The starting design is a 92-residue minibinder against a DUF3757 domain-containing protein from Paludibacterium sp.

Target: MVKVKIAWLTASLLTVMTPAWAGSSAHCPAIRDIKVRGMLYSARVDGGGKWLGIADAGSRGRVKTFDRAIIYPTEQPTGKAGDTRRLEDMPARFGKCSYNLEHGSVDLRFKPATQPVVFVSPRATASWQKETGAFDFRYFQCRQADPTACLFVYTD

Starting design: QRFRLLELLAEALDEADDDESVEEVVPPLSSMVREAYKEDRHAADYAIDELEDEFAELVEEIEDEETRDRKSEALSRIFKQIQRDFYETYRA

Predicted starting complex, target first:
Amino acid sequence: MVKVKIAWLTASLLTVMTPAWAGSSAHCPAIRDIKVRGMLYSARVDGGGKWLGIADAGSRGRVKTFDRAIIYPTEQPTGKAGDTRRLEDMPARFGKCSYNLEHGSVDLRFKPATQPVVFVSPRATASWQKETGAFDFRYFQCRQADPTACLFVYTD
Amino acid sequence: QRFRLLELLAEALDEADDDESVEEVVPPLSSMVREAYKEDRHAADYAIDELEDEFAELVEEIEDEETRDRKSEALSRIFKQIQRDFYETYRA
Repeated sequence: MVKVKIAWLTASLLTVMTPAWAGSSAHCPAIRDIKVRGMLYSARVDGGGKWLGIADAGSRGRVKTFDRAIIYPTEQPTGKAGDTRRLEDMPARFGKCSYNLEHGSVDLRFKPATQPVVFVSPRATASWQKETGAFDFRYFQCRQADPTACLFVYTD
Repeated sequence: QRFRLLELLAEALDEADDDESVEEVVPPLSSMVREAYKEDRHAADYAIDELEDEFAELVEEIEDEETRDRKSEALSRIFKQIQRDFYETYRA
């Protein structure tokens, strides 16, 4: 009885069937690569896929500066009851690449060429830092002057 | 739920370009996002992100620049209102 529960927990933590990380990589688009069509901002991705976003209401103009990128882990390891997983080992979903415009801001979201994909939480590096938000929700943030330094990995 | 959200928005975008029609879709969209939050905090978060992505794609396909700009403005207002309804605590 007890062994079955333990085996079930390990099977459930078959996070497990961690995909073979035959990963693709991408980065936030360089400012010069962002096309503007009114409130629509986009960029193409080598190998397919795209970046797309609608600027906030009243926002306009060319892209001035990069603000940050955000990636959210899909699970929050507790550090309790045998949960010793690290945040950076969790699967992730992509959050955004945020840019300042001449007026206002826009968030670009990554759309891979093929679906579904699993993003990889970035390892803690100089480019990506762990942050704690509301309700102790932990995530990764990249605040680089150069958006192309905000590299991330995903698999299919 | 997600298909119903997209259907409601697509209908609003087709029928009207004014604030009254746009505001009619916010309550049902916010309600569906709140229901997702009650089930799973991350499910609501995914629903909001996916909704924004789908809206951007709908608007991207509009060839007429004036129409595209009007609908982009409407969508941005809808998302701002949905985000206000959730306030920052969920989207940290």

The binder sits on the target through its third and fourth helices. On helix 3, Asp49, Glu52, Glu57 and Glu60 form salt bridges with a basic stretch of the target made of Arg93, Arg109, Lys111 and Lys50. Ala56, Val59 and Leu75 of the binder cover the target's Ile54. On helix 4, Ser76 hydrogen bonds to the backbone of a target loop, and Lys80 pairs with that loop's Asp56.

All structures and binding outcomes here are computed predictions, not measurements. Each design is made from the best one so far, called the parent, and compared with it. Replacements are always in the binder.

## Design 1: positions 45 and 57

With Asp45 to Phe and Glu57 to Asp, predicted affinity improves over the starting design. Asp45 only grazes the target's Arg93, whereas phenylalanine rests against its Tyr72. The shorter Asp57 keeps the salt bridge to the target's Lys111 and adds one to Lys50. An aromatic contact and better charge pairing could both help, but their shares cannot be separated. This design becomes the parent.

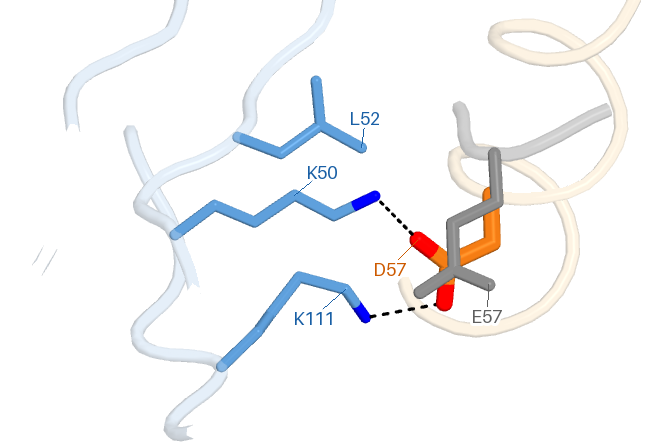
Glu57 to Asp beside the target's Lys50, Leu52 and Lys111, with the old side chain gray, the new one orange and target residues blue. In every panel, a dashed line is a polar contact in that particular model; the description keeps to bonds found in a majority of the models.

## Design 2: positions 42 and 87

Checked in silico, His42 to Tyr with Tyr87 to Trp looks like a wash. Tyr42 keeps histidine's contact with the target's Phe137 and adds a hydrogen bond to the Pro73 backbone. Trp87 stays on the target's Phe135 and extends to Ala134. The extra contacts bring no clear benefit, and the parent stays.

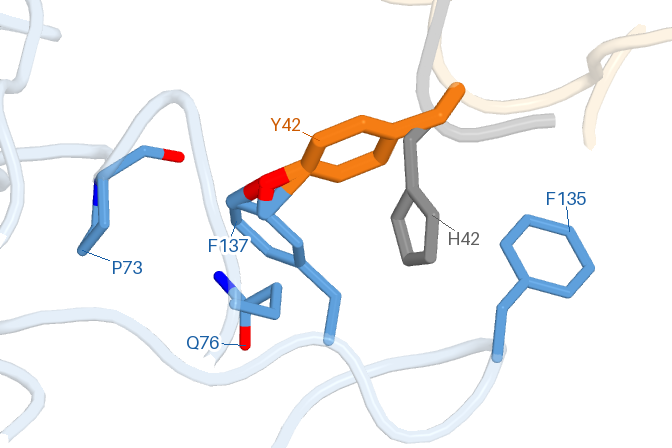
His42 to Tyr near the target's Pro73, Gln76, Phe135 and Phe137.

## Design 3: positions 45 and 86

Phe45 to Tyr with Phe86 to Tyr has the advantage over the parent in predicted binding. Tyr45 still meets the target's Tyr72, but now also lies against Gly133, Ala134 and Phe137 and hydrogen bonds to the Ala134 backbone. Tyr86 touches the target's Phe135, as phenylalanine does. The binder's His42 gains a hydrogen bond to the Phe135 backbone.

A ring anchored by its hydroxyl at position 45 is the likelier explanation, though neither replacement is tested alone. Both carry forward into the new parent.

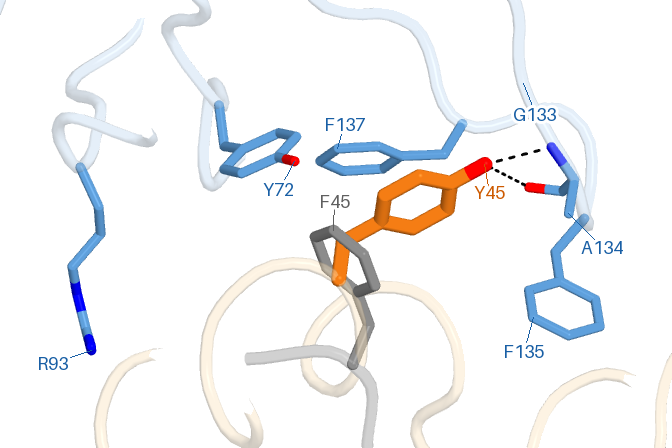
Phe45 to Tyr among the target's Tyr72, Arg93, Gly133, Ala134, Phe135 and Phe137.

## Design 4: positions 42 and 46

The computed binding call for His42 to Tyr with Tyr46 to Met is a loss. Tyr42 gives up the hydrogen bond to the target's Phe135 for bonds to Pro73 and Gln76. Met46 keeps the target's Tyr72 and Arg93 but loses Thr74. The binder's Tyr45 also leaves Gly133 and Ala134, which may outweigh the new bonds. The parent stays.

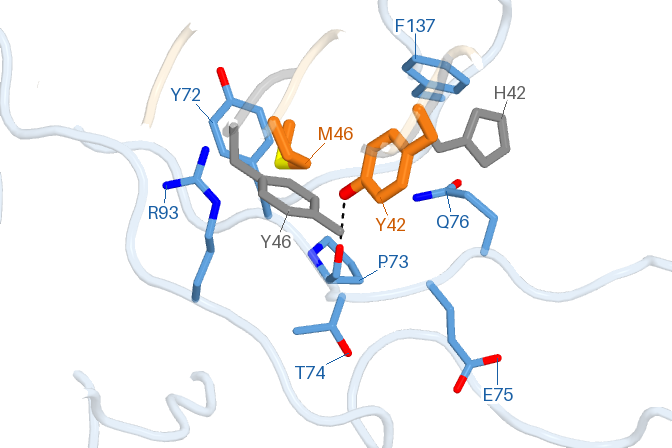
His42 to Tyr and Tyr46 to Met with the target's Tyr72, Pro73, Thr74, Glu75, Gln76, Arg93 and Phe137.

## Design 5: positions 69 and 90

With Asp69 to Glu and Tyr90 to Met, modelled affinity declines relative to the parent. The longer Glu69 turns a glancing contact into packing against the target's Gly38 and a hydrogen bond to the Met39 backbone. Met90 still touches the target's Phe135. The contacts do not explain the decline, though methionine may be a poorer partner for that ring. Neither replacement is kept.

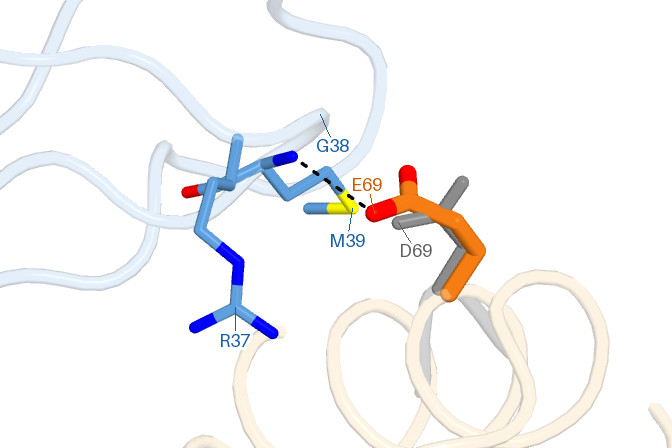
Asp69 to Glu beside the target's Arg37, Gly38 and Met39.

## Design 6: positions 42 and 76

In silico, His42 to Tyr with Ser76 to Ala looks like a large downgrade. Ser76 hydrogen bonds to the target backbone at Ala55 and Ala57; alanine has no hydroxyl and merely touches Ala57. Tyr42 again swaps the target's Phe135 backbone for Pro73, and the binder's Tyr45 loses its bond to Ala134. Weaker anchoring of both helices probably accounts for the drop. The parent stays.

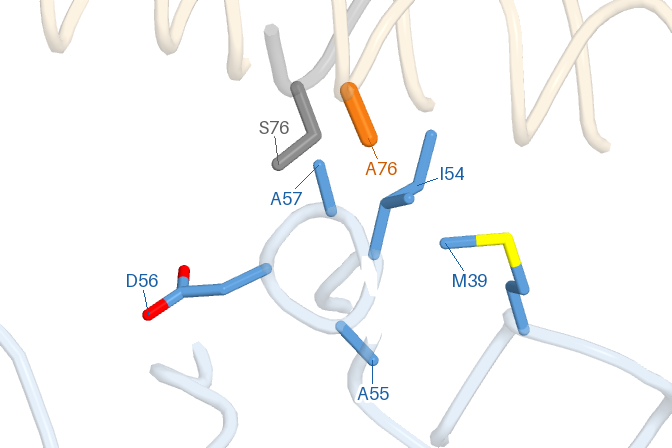
Ser76 to Ala against the target's Met39, Ile54, Ala55, Asp56 and Ala57.

## Design 7: positions 53 and 73

For Asp53 to Tyr with Glu73 to Ile, predicted binding favors the parent by a wide margin. Tyr53 lies along the target's Arg109 and Lys111 but cannot replace aspartate's salt bridge to Arg109. Ile73 keeps the target's Met39 while losing Ala57 and a hydrogen bond to the Gly58 backbone. The binder's Tyr45 and Ser76 lose their bonds to the target backbone too. Added bulk seems a poor trade for these polar links, and both replacements are dropped.

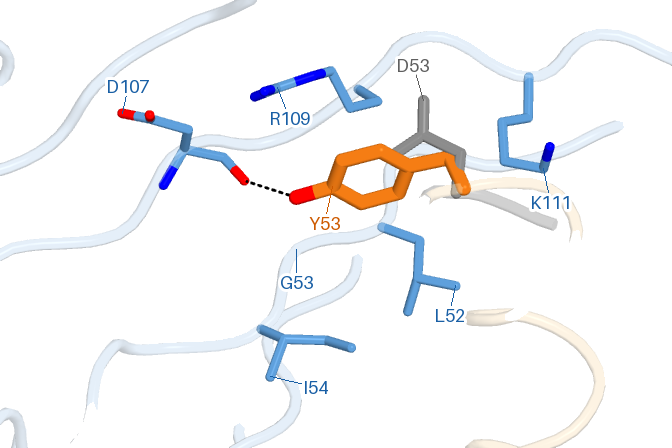
Asp53 to Tyr near the target's Leu52, Gly53, Ile54, Asp107, Arg109 and Lys111.

## Design 8: positions 53 and 76

The predicted call for Asp53 to Glu with Ser76 to Met is a loss. Glu53 keeps the charge but trades the salt bridge with the target's Arg109 for a backbone hydrogen bond with Lys111. Met76 loses serine's loop bonds and settles on the target's Ile54, apparently displacing the binder's Ser72 and Leu75. The parent stays.

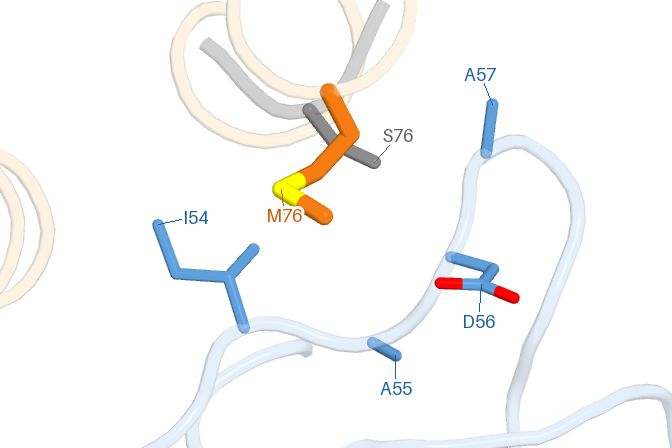
Ser76 to Met beside the target's Ile54, Ala55, Asp56 and Ala57.

## Design 9: positions 45 and 72

With Tyr45 to Val and Ser72 to Leu, computed affinity falls far below the parent's. Valine touches the target's Tyr72 and Phe135 but loses Gly133, Phe137 and the Ala134 hydrogen bond. Leu72 adds the target's Leu40 to serine's contacts with Met39 and Ile54, while the binder's Val59 leaves Ile54 and Ser76 loses its Ala55 bond. This suggests underfilling at one site and crowding at the other. Neither replacement is kept.

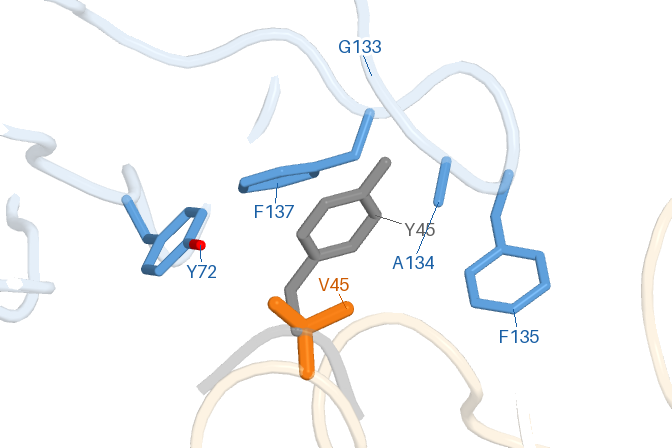
Tyr45 to Val among the target's Tyr72, Gly133, Ala134, Phe135 and Phe137.

## Design 10: positions 41 and 45

Modelled together, Arg41 to Ser and Tyr45 to Met look like a major downgrade. Ser41 still touches the target's Phe135, as arginine does. Met45 only brushes that ring and keeps none of tyrosine's contacts, so hydrophobicity alone seems insufficient here. The parent stays.

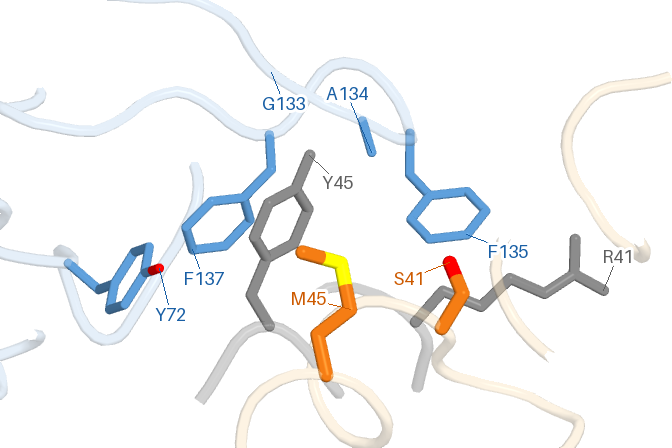
Tyr45 to Met and Arg41 to Ser with the target's Tyr72, Gly133, Ala134, Phe135 and Phe137.

## Design 11: positions 60 and 90

Against Glu60 to Leu with Tyr90 to Glu, the parent has a large predicted advantage. Leu60 keeps the packing on the target's Leu40 and Leu52 but forfeits the Lys50 salt bridge. Glu90 puts a charge beside the target's nonpolar Phe135, and the binder's His42 and Tyr45 lose their bonds to the nearby backbone. Either replacement could be responsible, and both are dropped.

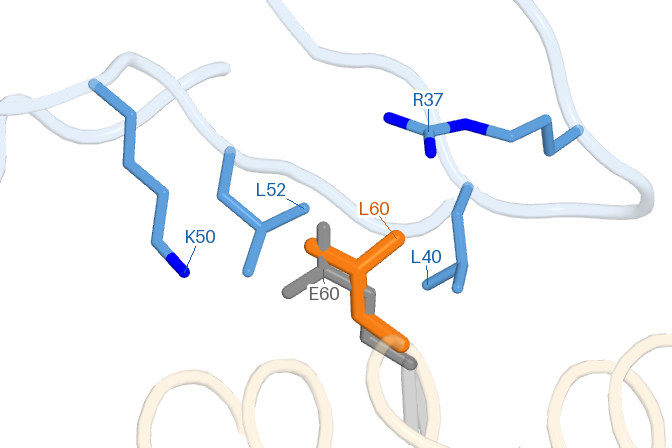
Glu60 to Leu near the target's Arg37, Leu40, Lys50 and Leu52.

## Design 12: positions 57 and 73

The modelled binding call for Asp57 to Phe with Glu73 to Ser is a heavy loss. Phe57 contacts the target's Lys50, Leu52 and Lys111, but the salt bridges to both lysines disappear. Ser73, perhaps too short, loses the target's Ala57 and Gly58. The binder's Tyr45 also loses its Ala134 bond. The lysines appear to prefer an acid between them, and the parent stays.

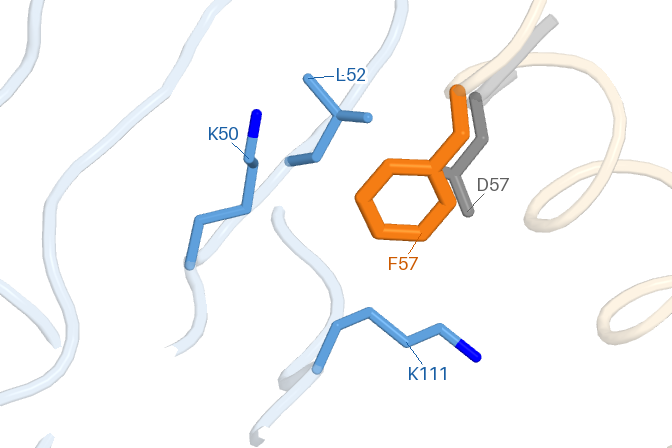
Asp57 to Phe beside the target's Lys50, Leu52 and Lys111.

## Design 13: positions 53 and 86

With Asp53 to Thr and Tyr86 to Ala, predicted affinity declines sharply. Neutral Thr53 touches the target's Arg109 and Lys111 without a salt bridge, although the binder's Glu52 picks one up with Arg109. Ala86 loses the target's Phe135 and makes no lasting contact. Lost charge pairing and lost ring packing may both matter. Neither replacement is kept.

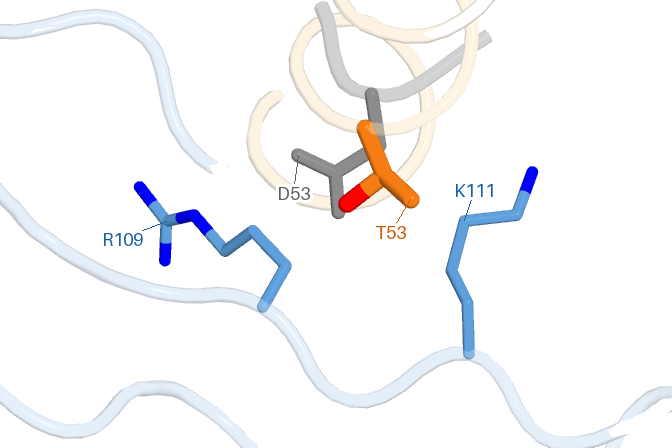
Asp53 to Thr next to the target's Arg109 and Lys111.

## Design 14: positions 41 and 68

In silico, Arg41 to Tyr with Arg68 to Lys looks like a steep downgrade. Lys68 stays on the target's Leu40 and avoids arginine's close approach to the like-charged Arg37, which might be expected to help. Tyr41 stays on the target's Phe135, but the binder's His42 and Tyr45 lose their bonds to the backbone there. The new ring may disturb its neighbors. The parent stays.

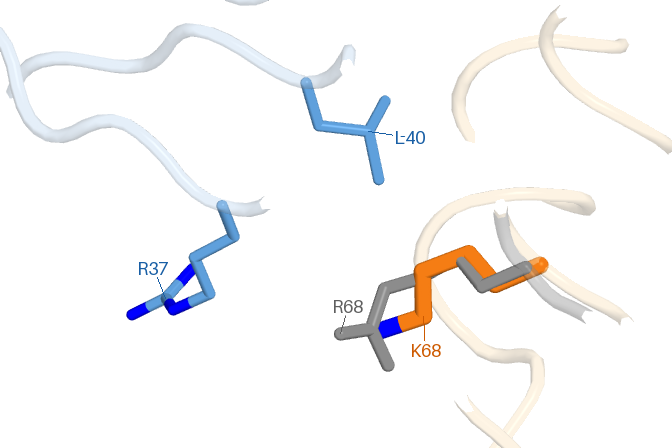
Arg68 to Lys near the target's Arg37 and Leu40.

## Design 15: positions 41 and 80

For Arg41 to Tyr with Lys80 to His, computed binding strongly favors the parent. His80, shorter and mostly uncharged, loses the salt bridge to the target's Asp56 and finds no steady partner. Tyr41 again touches the target's Phe135 while the binder's His42 and Tyr45 lose the same bonds. That repetition casts suspicion on Tyr41, though these bonds also break in designs without it. Both replacements are dropped.

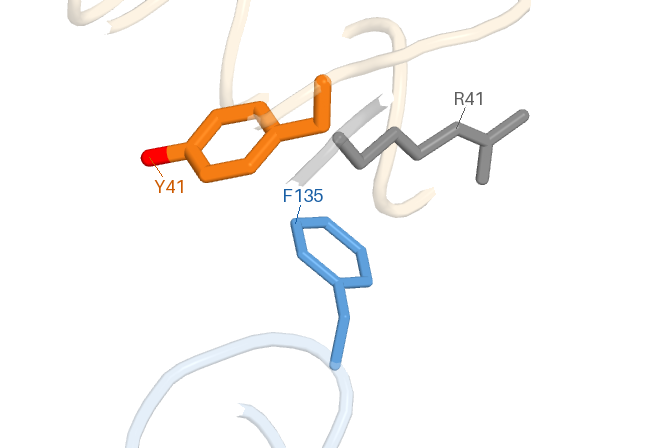
Arg41 to Tyr against the target's Phe135.

## The resulting design

Design 3 is the best overall, carrying Asp45 to Tyr, Glu57 to Asp and Phe86 to Tyr. It is predicted to bind far better than the start, with a confidently modelled interface.

Final design: QRFRLLELLAEALDEADDDESVEEVVPPLSSMVREAYKEDRHAAYYAIDELEDEFADLVEEIEDEETRDRKSEALSRIFKQIQRDYYETYRA

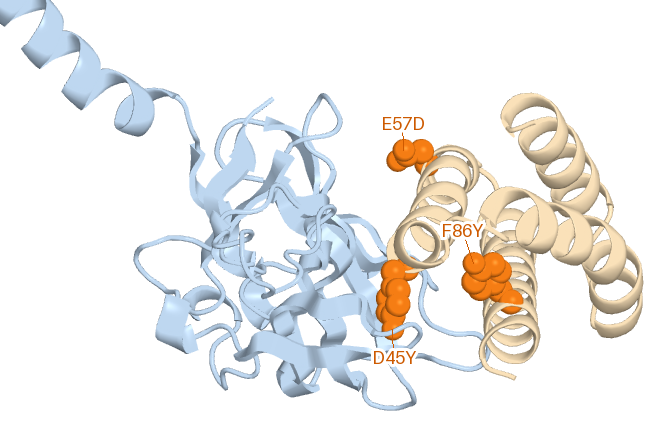
The final complex, with the target pale blue, the binder pale orange and side chains that differ from the start as orange spheres.

Because replacements come in pairs, preferences at single positions remain inferences. Around the target's Tyr72 and its Gly133 to Phe137 segment, the predictions favor tyrosine at binder position 45, supplying both a ring and a backbone hydrogen bond. That bond is fragile, vanishing in many poorer designs that leave Tyr45 itself unchanged. Arg41, His42 and Tyr46 are best kept beside it, with aromatic rings at 86, 87 and 90 against the target's Phe135.

Along the basic stretch, the predictions favor acids on the binder: Asp53 for Arg109, Asp57 between Lys50 and Lys111, and Glu60 for Lys50. On helix 4, they favor a small serine at 72, Ser76 and Glu73 bonding to the target's loop backbone, and Lys80 reaching its Asp56.

The changes to avoid are aliphatic side chains at 45, extra bulk near the target's Ile54, and trading salt bridges or backbone hydrogen bonds for nonpolar contact alone.